Researcher: This site on a FUR family transcriptional regulator from Leucobacter mixes small and nonpolar side chains with glutamates and arginines, across helices, strands and loops. How does a nanobody cover the nonpolar parts without burying charges that have no partner?

The target is: MAEGYGVPARRIREAGLRVTAARVRVWEALHATPHSSVSELALCLGASGPQASLQTLHNAVNDLTRAGLLRRVELPGSAVARYETRVGDAHHHLQCTRCGHVVDVDCAHVTGACLDGDIAGLGVVSSVEVVFRGLCAECAEELA

The starting nanobody is: EVQLVESGGGLVQAGGSLRLSCVASGIRLRHRPLAWYRQPPGNERDWVATIREEMINSADSVKGRFTVSRDNAKNTLYLQMNSLEPEDTATYYCWDVRRDIWGQGTLVTVSS

Backbone model:
Amino acid sequence: MAEGYGVPARRIREAGLRVTAARVRVWEALHATPHSSVSELALCLGASGPQASLQTLHNAVNDLTRAGLLRRVELPGSAVARYETRVGDAHHHLQCTRCGHVVDVDCAHVTGACLDGDIAGLGVVSSVEVVFRGLCAECAEELA
Amino acid sequence: EVQLVESGGGLVQAGGSLRLSCVASGIRLRHRPLAWYRQPPGNERDWVATIREEMINSADSVKGRFTVSRDNAKNTLYLQMNSLEPEDTATYYCWDVRRDIWGQGTLVTVSS
């Protein structure tokens, strides 16, 4: 049995996309370091390589997101989108105001009437996204 | 106020080694994309290496010779430079990618 392409390549093919080095490298990079922008990926994957042009990375990220293999994360006050490989669940995010770290917040830790999507007849809610702004655990400990 | 301060530059013979440091104040370096750049005399800044979490990438000209690391407890980014060549002579800068903040630079001179 030929196993020459690894788990990311199999997921990409099963999602209906042609497997390319750019798509595999982008998925692996975001898996290892989630919440990266395309610009950050370009730096981390080496702009010195011919496979890592900025346009190629944008296309790969867009294709993978459209195929459901990445989630696009938009944070308040940020001009650029970030991406992660954690898909298919209802997690949210904390943005640290001191160091800029973005932390996943599991849905079980989020409570409140505003989060159930009942807005008292004002409309029909199709999604709820929560972004906490504050201090990550490490920054909070340093200031305590 | 956020500041990055490089140090460890100096004069070294070809084939030698140097370790540069970039100490941050006002910001924590952990989890941040950070880079080293260098500016040879009379030339533009060139990318040397980038670190984000556990991902490290380097320019082809320095691969195998330069190593990037980060000490989160000391809030310091390092560049270990081995097998130095005269072409490595430059002012070296650390850069916080997200805030677009540069250090003042530290001069490395490699003599033949």
């Amino acid at each position: 049995m030929a196993e020459g392409y690894g788990v990311p390549a199999r997921r990409i093919r099963e999602a209906g996309l042609r497997v390319t080095a750019a798509r595999v490298r982008v998925w692996e990079a975001l898996h290892a370091t989630p919440h990266s922008s395309v610009s950050e990926l370009a730096l981390c994957l080496g702009a010195s390589g011919p496979q890592a042009s900025l346009q190629t990375l944008h296309n790969a990220v867009n294709d993978l997101t459209r195929a459901g293999l990445l989630r696009r994360v938009e944070l308040p006050g940020s001009a650029v989108a970030r991406y992660e490989t954690r898909v298919g669940d209802a997690h949210h995010h904390l943005q640290c105001t001191r160091c800029g770290h973005v932390v996943d917040v599991d849905c079980a830790h989020v409570t409140g009437a505003c989060l159930d999507g009942d807005i008292a007849g004002l409309g029909v809610v199709s999604s709820v996204e929560v972004v906490f702004r504050g201090l990550c655990a490490e920054c909070a400990e340093e200031l305590a | 106020e956020v500041q990055l301060v490089e140090s460890g530059g100096g004069l070294v013979q070809a084939g030698g080694s140097l370790r540069l440091s970039c100490v941050a104040s006002g910001i924590r370096l952990r989890h941040r994309p950070l880079a080293w750049y260098r500016q040879p005399p009379g030339n533009e800044r060139d990318w040397v290496a980038t670190i984000r979490e556990e991902m490290i990438n380097s320019a082809d000209s320095v691969k195998g010779r330069f190593t990037v690391s980060r000490d989160n407890a000391k809030n310091t980014l390092y560049l270990q430079m081995n097998s130095l060549e005269p072409e490595d002579t430059a002012t070296y800068y650390c850069w916080d990618v997200r805030r677009d903040i540069w250090g003042q630079g530290t001069l490395v001179t490699v003599s033949s």

Modeller: We can follow that mutation by mutation, comparing each variant with the current lead. All structures and binding outcomes here are computed estimates, and none is a measurement. Numbering runs sequentially along each chain, with no antibody scheme. The starting design has no reliably predicted placement on the target.

Researcher: What happens with asparagine in place of Arg28, in the binder's CDR1?

Modeller: Predicted affinity is lower. A long, positive side chain becomes short and neutral, but neither design docks convincingly, so contacts cannot explain the loss.

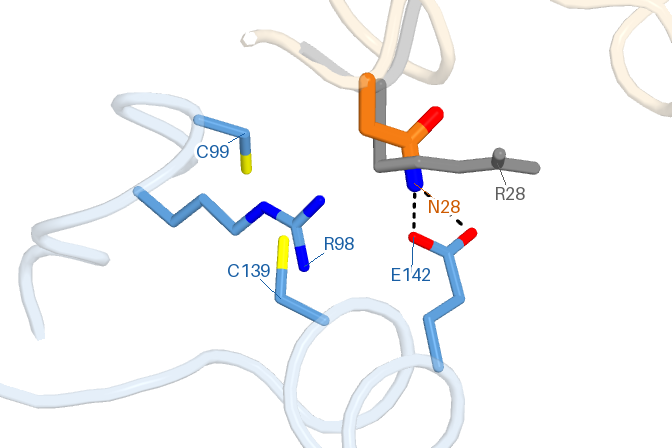
Asparagine in place of binder Arg28, with the old side chain gray, the new one orange, and target Arg98, Cys99, Cys139 and Glu142 blue. The close-ups each come from a single predicted structure, whose polar contacts are dashed; the discussion ignores those that don't recur across predictions.

Researcher: And asparagine in place of His31, in the same loop?

Modeller: It comes out behind in the prediction. A ring gives way to a smaller amide, with the placement still too uncertain to interpret. The starting design remains the current lead.

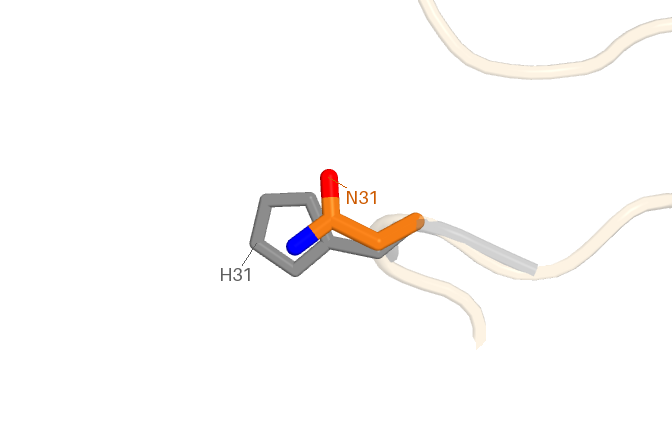
Asparagine in place of binder His31, with the old binder laid onto the new pose and no target residue near enough to draw.

Researcher: What about alanine in place of Asn57, in CDR2?

Modeller: That is a predicted gain, and the variant becomes the current lead. The nanobody now has a credible pose, with its Ala57 against target Cys44. A methyl group plausibly suits that fairly nonpolar helical residue better than an amide, which needs hydrogen-bond partners when buried.

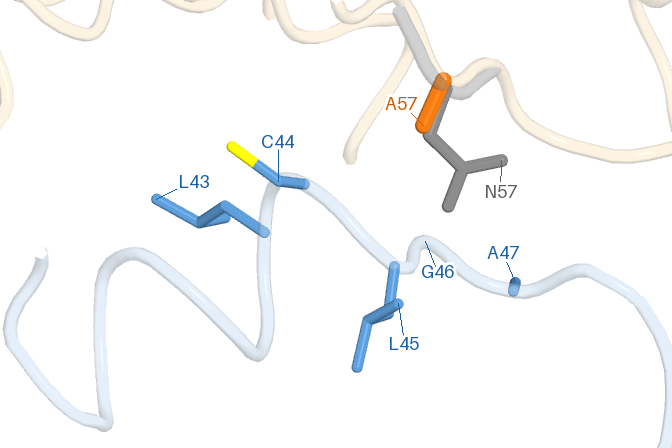
Alanine in place of binder Asn57, shown with target Leu43, Cys44, Leu45 and Gly46.

Researcher: How does glycine in place of Trp95, in CDR3, fare?

Modeller: Predicted affinity decreases sharply. Trp95 only grazes target Leu43, yet without it the pose becomes uncertain. So light a contact hardly explains the loss. The large ring may support the binder's own loop, which glycine would leave more flexible.

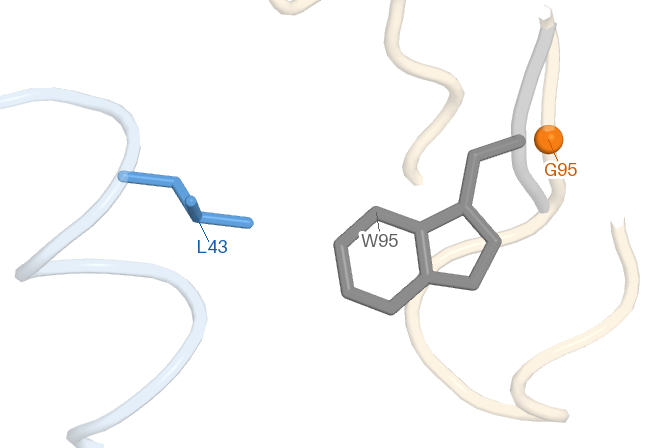
Glycine in place of binder Trp95, shown with target Leu43.

Researcher: Back in CDR1, what does tyrosine in place of Ile27 do?

Modeller: It brings a predicted loss. Ile27 brushes the target's Arg98, and the tyrosine variant has no dependable placement. The bigger ring may fit poorly, though the contacts do not establish that.

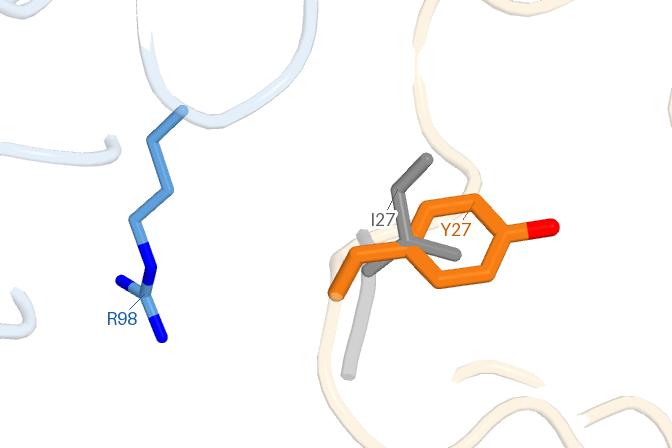
Tyrosine in place of binder Ile27, laid onto the earlier design's pose, with target Arg98.

Researcher: And isoleucine in place of Met55, in CDR2?

Modeller: The variant falls far behind in the prediction. Met55 nestles against target Ala29, Thr33 and Cys44, whereas with isoleucine no clear pose emerges. Both are hydrophobic, so shape probably matters: methionine is long and flexible, while isoleucine is shorter and branches next to the backbone.

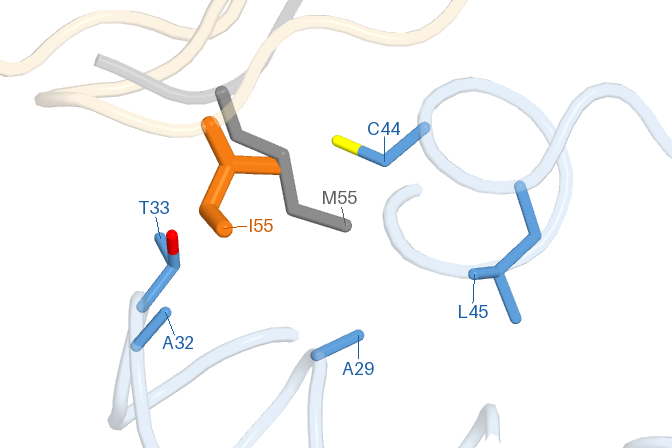
Isoleucine in place of binder Met55, shown with target Ala29, Ala32, Thr33 and Cys44.

Researcher: What comes of tyrosine in place of Arg30, in CDR1?

Modeller: Predicted affinity decreases. Arg30 lies against target Glu138 and forms salt bridges with it and with Glu142. Tyrosine keeps the packing on Glu138 but cannot pair charges with that acidic helix, which may be the cost.

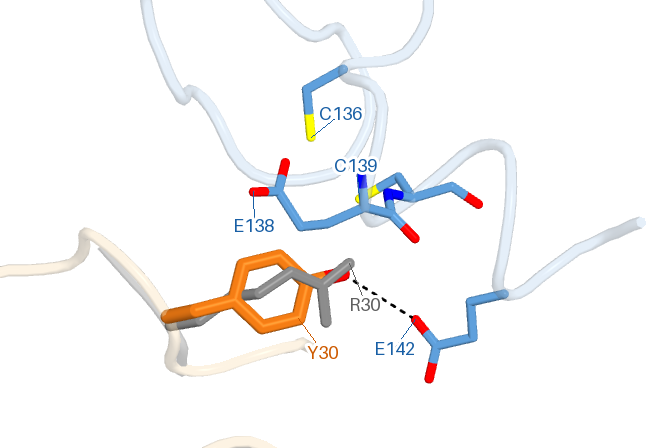
Tyrosine in place of binder Arg30, shown with target Cys136, Glu138, Cys139 and Glu142.

Researcher: What about histidine in place of Arg52, in CDR2?

Modeller: Predicted affinity is much higher, so His52 joins Ala57 in the current lead. Arg52 rests on target Thr33 and Cys44, hydrogen-bonds to the target's Ser36 and Pro34 backbone, and forms a salt bridge with its Glu40. Histidine keeps only the packing, and binder Arg30 now sits near the like-charged target Arg98.

Those contacts do not explain the gain. Perhaps a compact ring fits this surface more easily, and arginine's polar bonds fail to repay the cost of ordering it and stripping away its water.

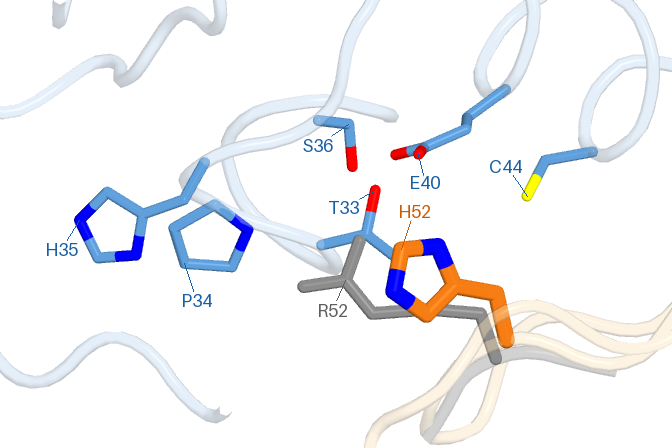
Histidine in place of binder Arg52, shown with target Thr33, Pro34, Ser36, Glu40 and Cys44.

Researcher: And histidine in place of Arg30?

Modeller: That one is a predicted loss. It removes the closeness of like charges at target Arg98, but gives up the salt bridge to target Glu142 and only skims Glu138. Binder Arg28 also loses its bridge to Glu142 and settles against Glu138. Binder Gly26 and Arg99 gain hydrogen bonds to target Arg98, apparently too little to compensate.

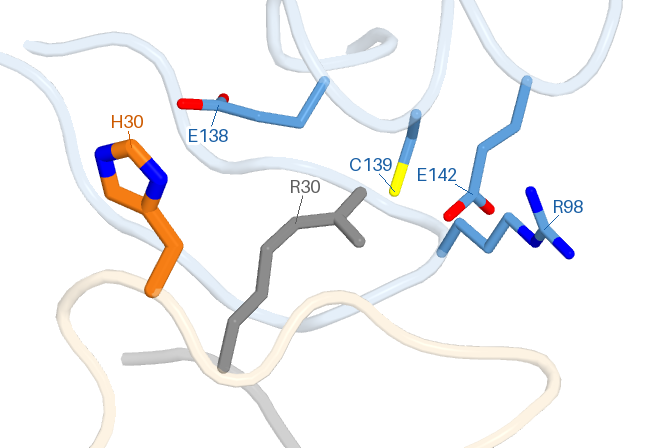
Histidine in place of binder Arg30, shown with target Arg98, Glu138, Cys139 and Glu142.

Researcher: How does serine in place of Arg32, also in CDR1, compare?

Modeller: Predicted affinity is about unchanged, and the current lead keeps arginine. Arg32 hydrogen-bonds to the backbone of target Cys99, while serine makes no lasting contact. Binder Arg99 picks up a bond to that backbone, which may offset the change. The binder's Arg98 also stops packing against target Glu40.

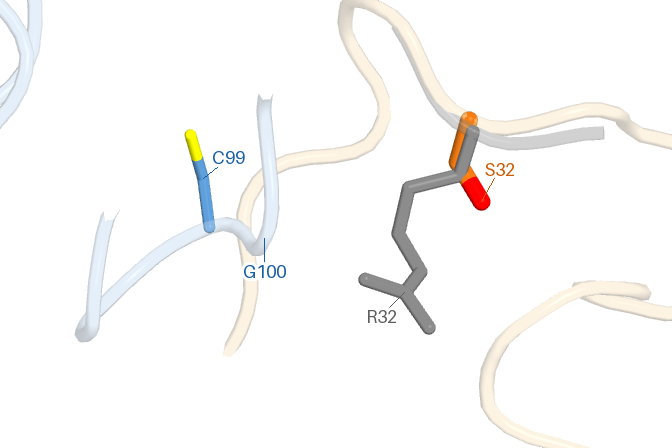
Serine in place of binder Arg32, shown with target Cys99 and Gly100.

Researcher: What happens with tyrosine in place of the binder's own Arg98, in CDR3?

Modeller: There is a large predicted loss. This arginine hydrogen-bonds to the backbone of target His35, lies against target Glu40 and Arg82, and forms a salt bridge with Glu40. With tyrosine, the docking becomes unreliable. Pairing with Glu40 seems worth more than any repulsion from nearby Arg82.

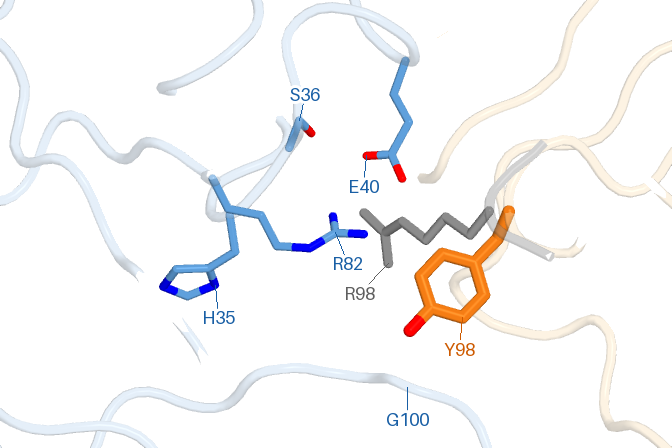
Tyrosine in place of binder Arg98, shown with target His35, Glu40, Arg82 and Gly100.

Researcher: And histidine in place of that same Arg98?

Modeller: Predicted affinity is far lower. Histidine touches target Glu40 and hydrogen-bonds to it, but lacks the salt bridge and the contacts with target His35 and Arg82. The interface also rearranges: among other shifts, binder His52 leaves target Thr33 and bonds to Glu40, and binder Arg32 loses its bond to target Cys99. Both mutations here suggest a need for arginine's reach and charge.

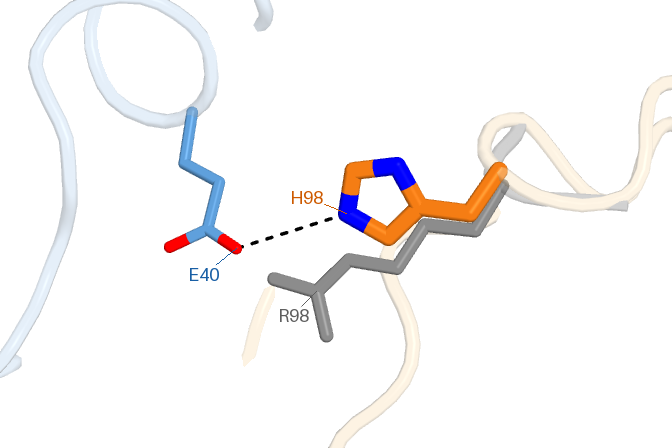
Histidine in place of binder Arg98, with the old binder laid onto the new pose and target Glu40 drawn.

Researcher: What about threonine in place of Arg30 together with leucine in place of Arg99, in CDR3?

Modeller: The pair comes out ahead in the prediction, and both enter the current lead. Binder Arg99 has no stable partner, whereas leucine lies against target Cys99. Thr30 escapes the like charge of target Arg98, but loses the bridge to target Glu142 and barely reaches Glu138.

Elsewhere, binder Ile27 meets target Cys99, and the binder's Gly26 backbone bonds to target Arg98. Binder Arg28 trades its Glu142 bridge for packing against Glu138, and binder His31 lets go of target His101 and Glu138. Nonpolar cover around Cys99 may outweigh the lost charge pairs, but neither mutation appears alone, so neither can take the credit.

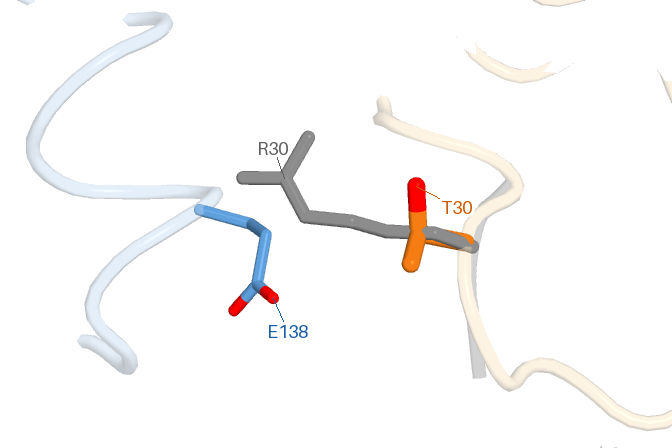
Threonine in place of binder Arg30, with the old binder laid onto the new pose and target Glu138 drawn.

Researcher: What about threonine in place of Ile27 together with glycine in place of Glu53, in CDR2?

Modeller: Together they lower predicted affinity. Ile27 sits against target Cys99 and Glu53 against target Thr33, and their smaller replacements hardly touch those partners. Binder Trp47 loses target Gly46 and binder Met55 loses target Ala32, although binder His31 and Pro33 gain contacts with target His101 and Glu40, respectively. Thinner packing is a plausible cause, but the two effects cannot be separated.

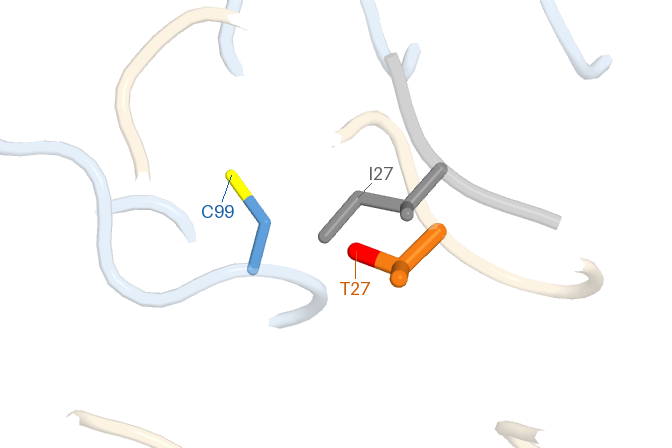
Threonine in place of binder Ile27, shown with target Cys99.

Researcher: And tyrosine in place of Ser58, in CDR2?

Modeller: The prediction is about level, so serine stays. Neither side chain keeps contact with the target, which probably explains why the added ring makes little difference.

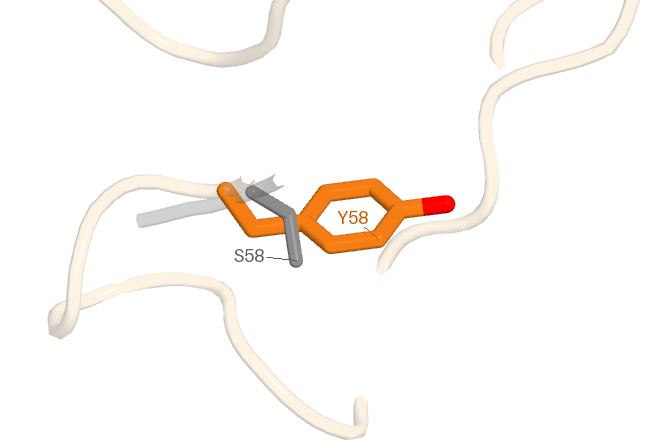
Tyrosine in place of binder Ser58, with no target residue near enough to draw.

Researcher: Which design is best overall?

Modeller: The one carrying Thr30, His52, Ala57 and Leu99. Its predicted affinity is far higher than the starting design's, and its interface is modelled with confidence.

Its sequence is: EVQLVESGGGLVQAGGSLRLSCVASGIRLTHRPLAWYRQPPGNERDWVATIHEEMIASADSVKGRFTVSRDNAKNTLYLQMNSLEPEDTATYYCWDVRLDIWGQGTLVTVSS

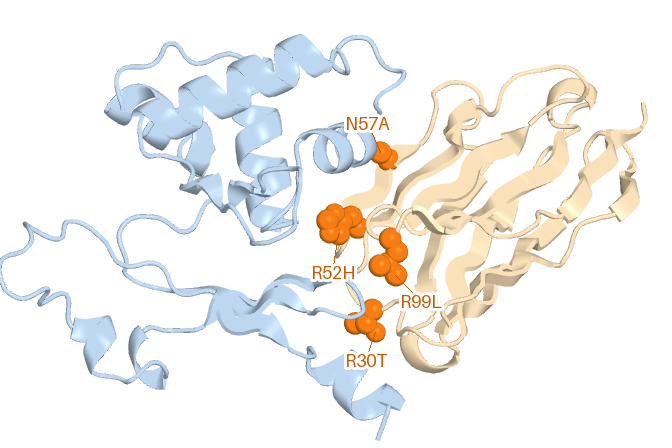
The whole final complex, with the target pale blue, the binder pale orange, and side chains that differ from the start as orange spheres.

Researcher: So what does this target want from a binder?

Modeller: The predictions favor closely fitted packing around target Thr33 and Cys44, supplied by a compact ring at binder position 52, flexible methionine at 55 and small, nonpolar alanine at 57. Beside these, binder Trp47, Thr50 and Val97 cover target Leu43. Around target Cys99, the favored design places hydrophobic Ile27 and Leu99, although the evidence for leucine comes only paired with Thr30. The clearest preference for charge is arginine at binder position 98, reaching target Glu40.

On the binder, the predictions argue against tyrosine or histidine at 98, branched isoleucine at 55, and glycine in place of Trp95, however little that ring touches the target. They also disfavor tyrosine at 27, and tyrosine or histidine at 30, while serine at 32 and tyrosine at 58 are tolerated. Extra polar bonds are no guarantee: at position 52, predicted affinity is much higher with the side chain that simply packs.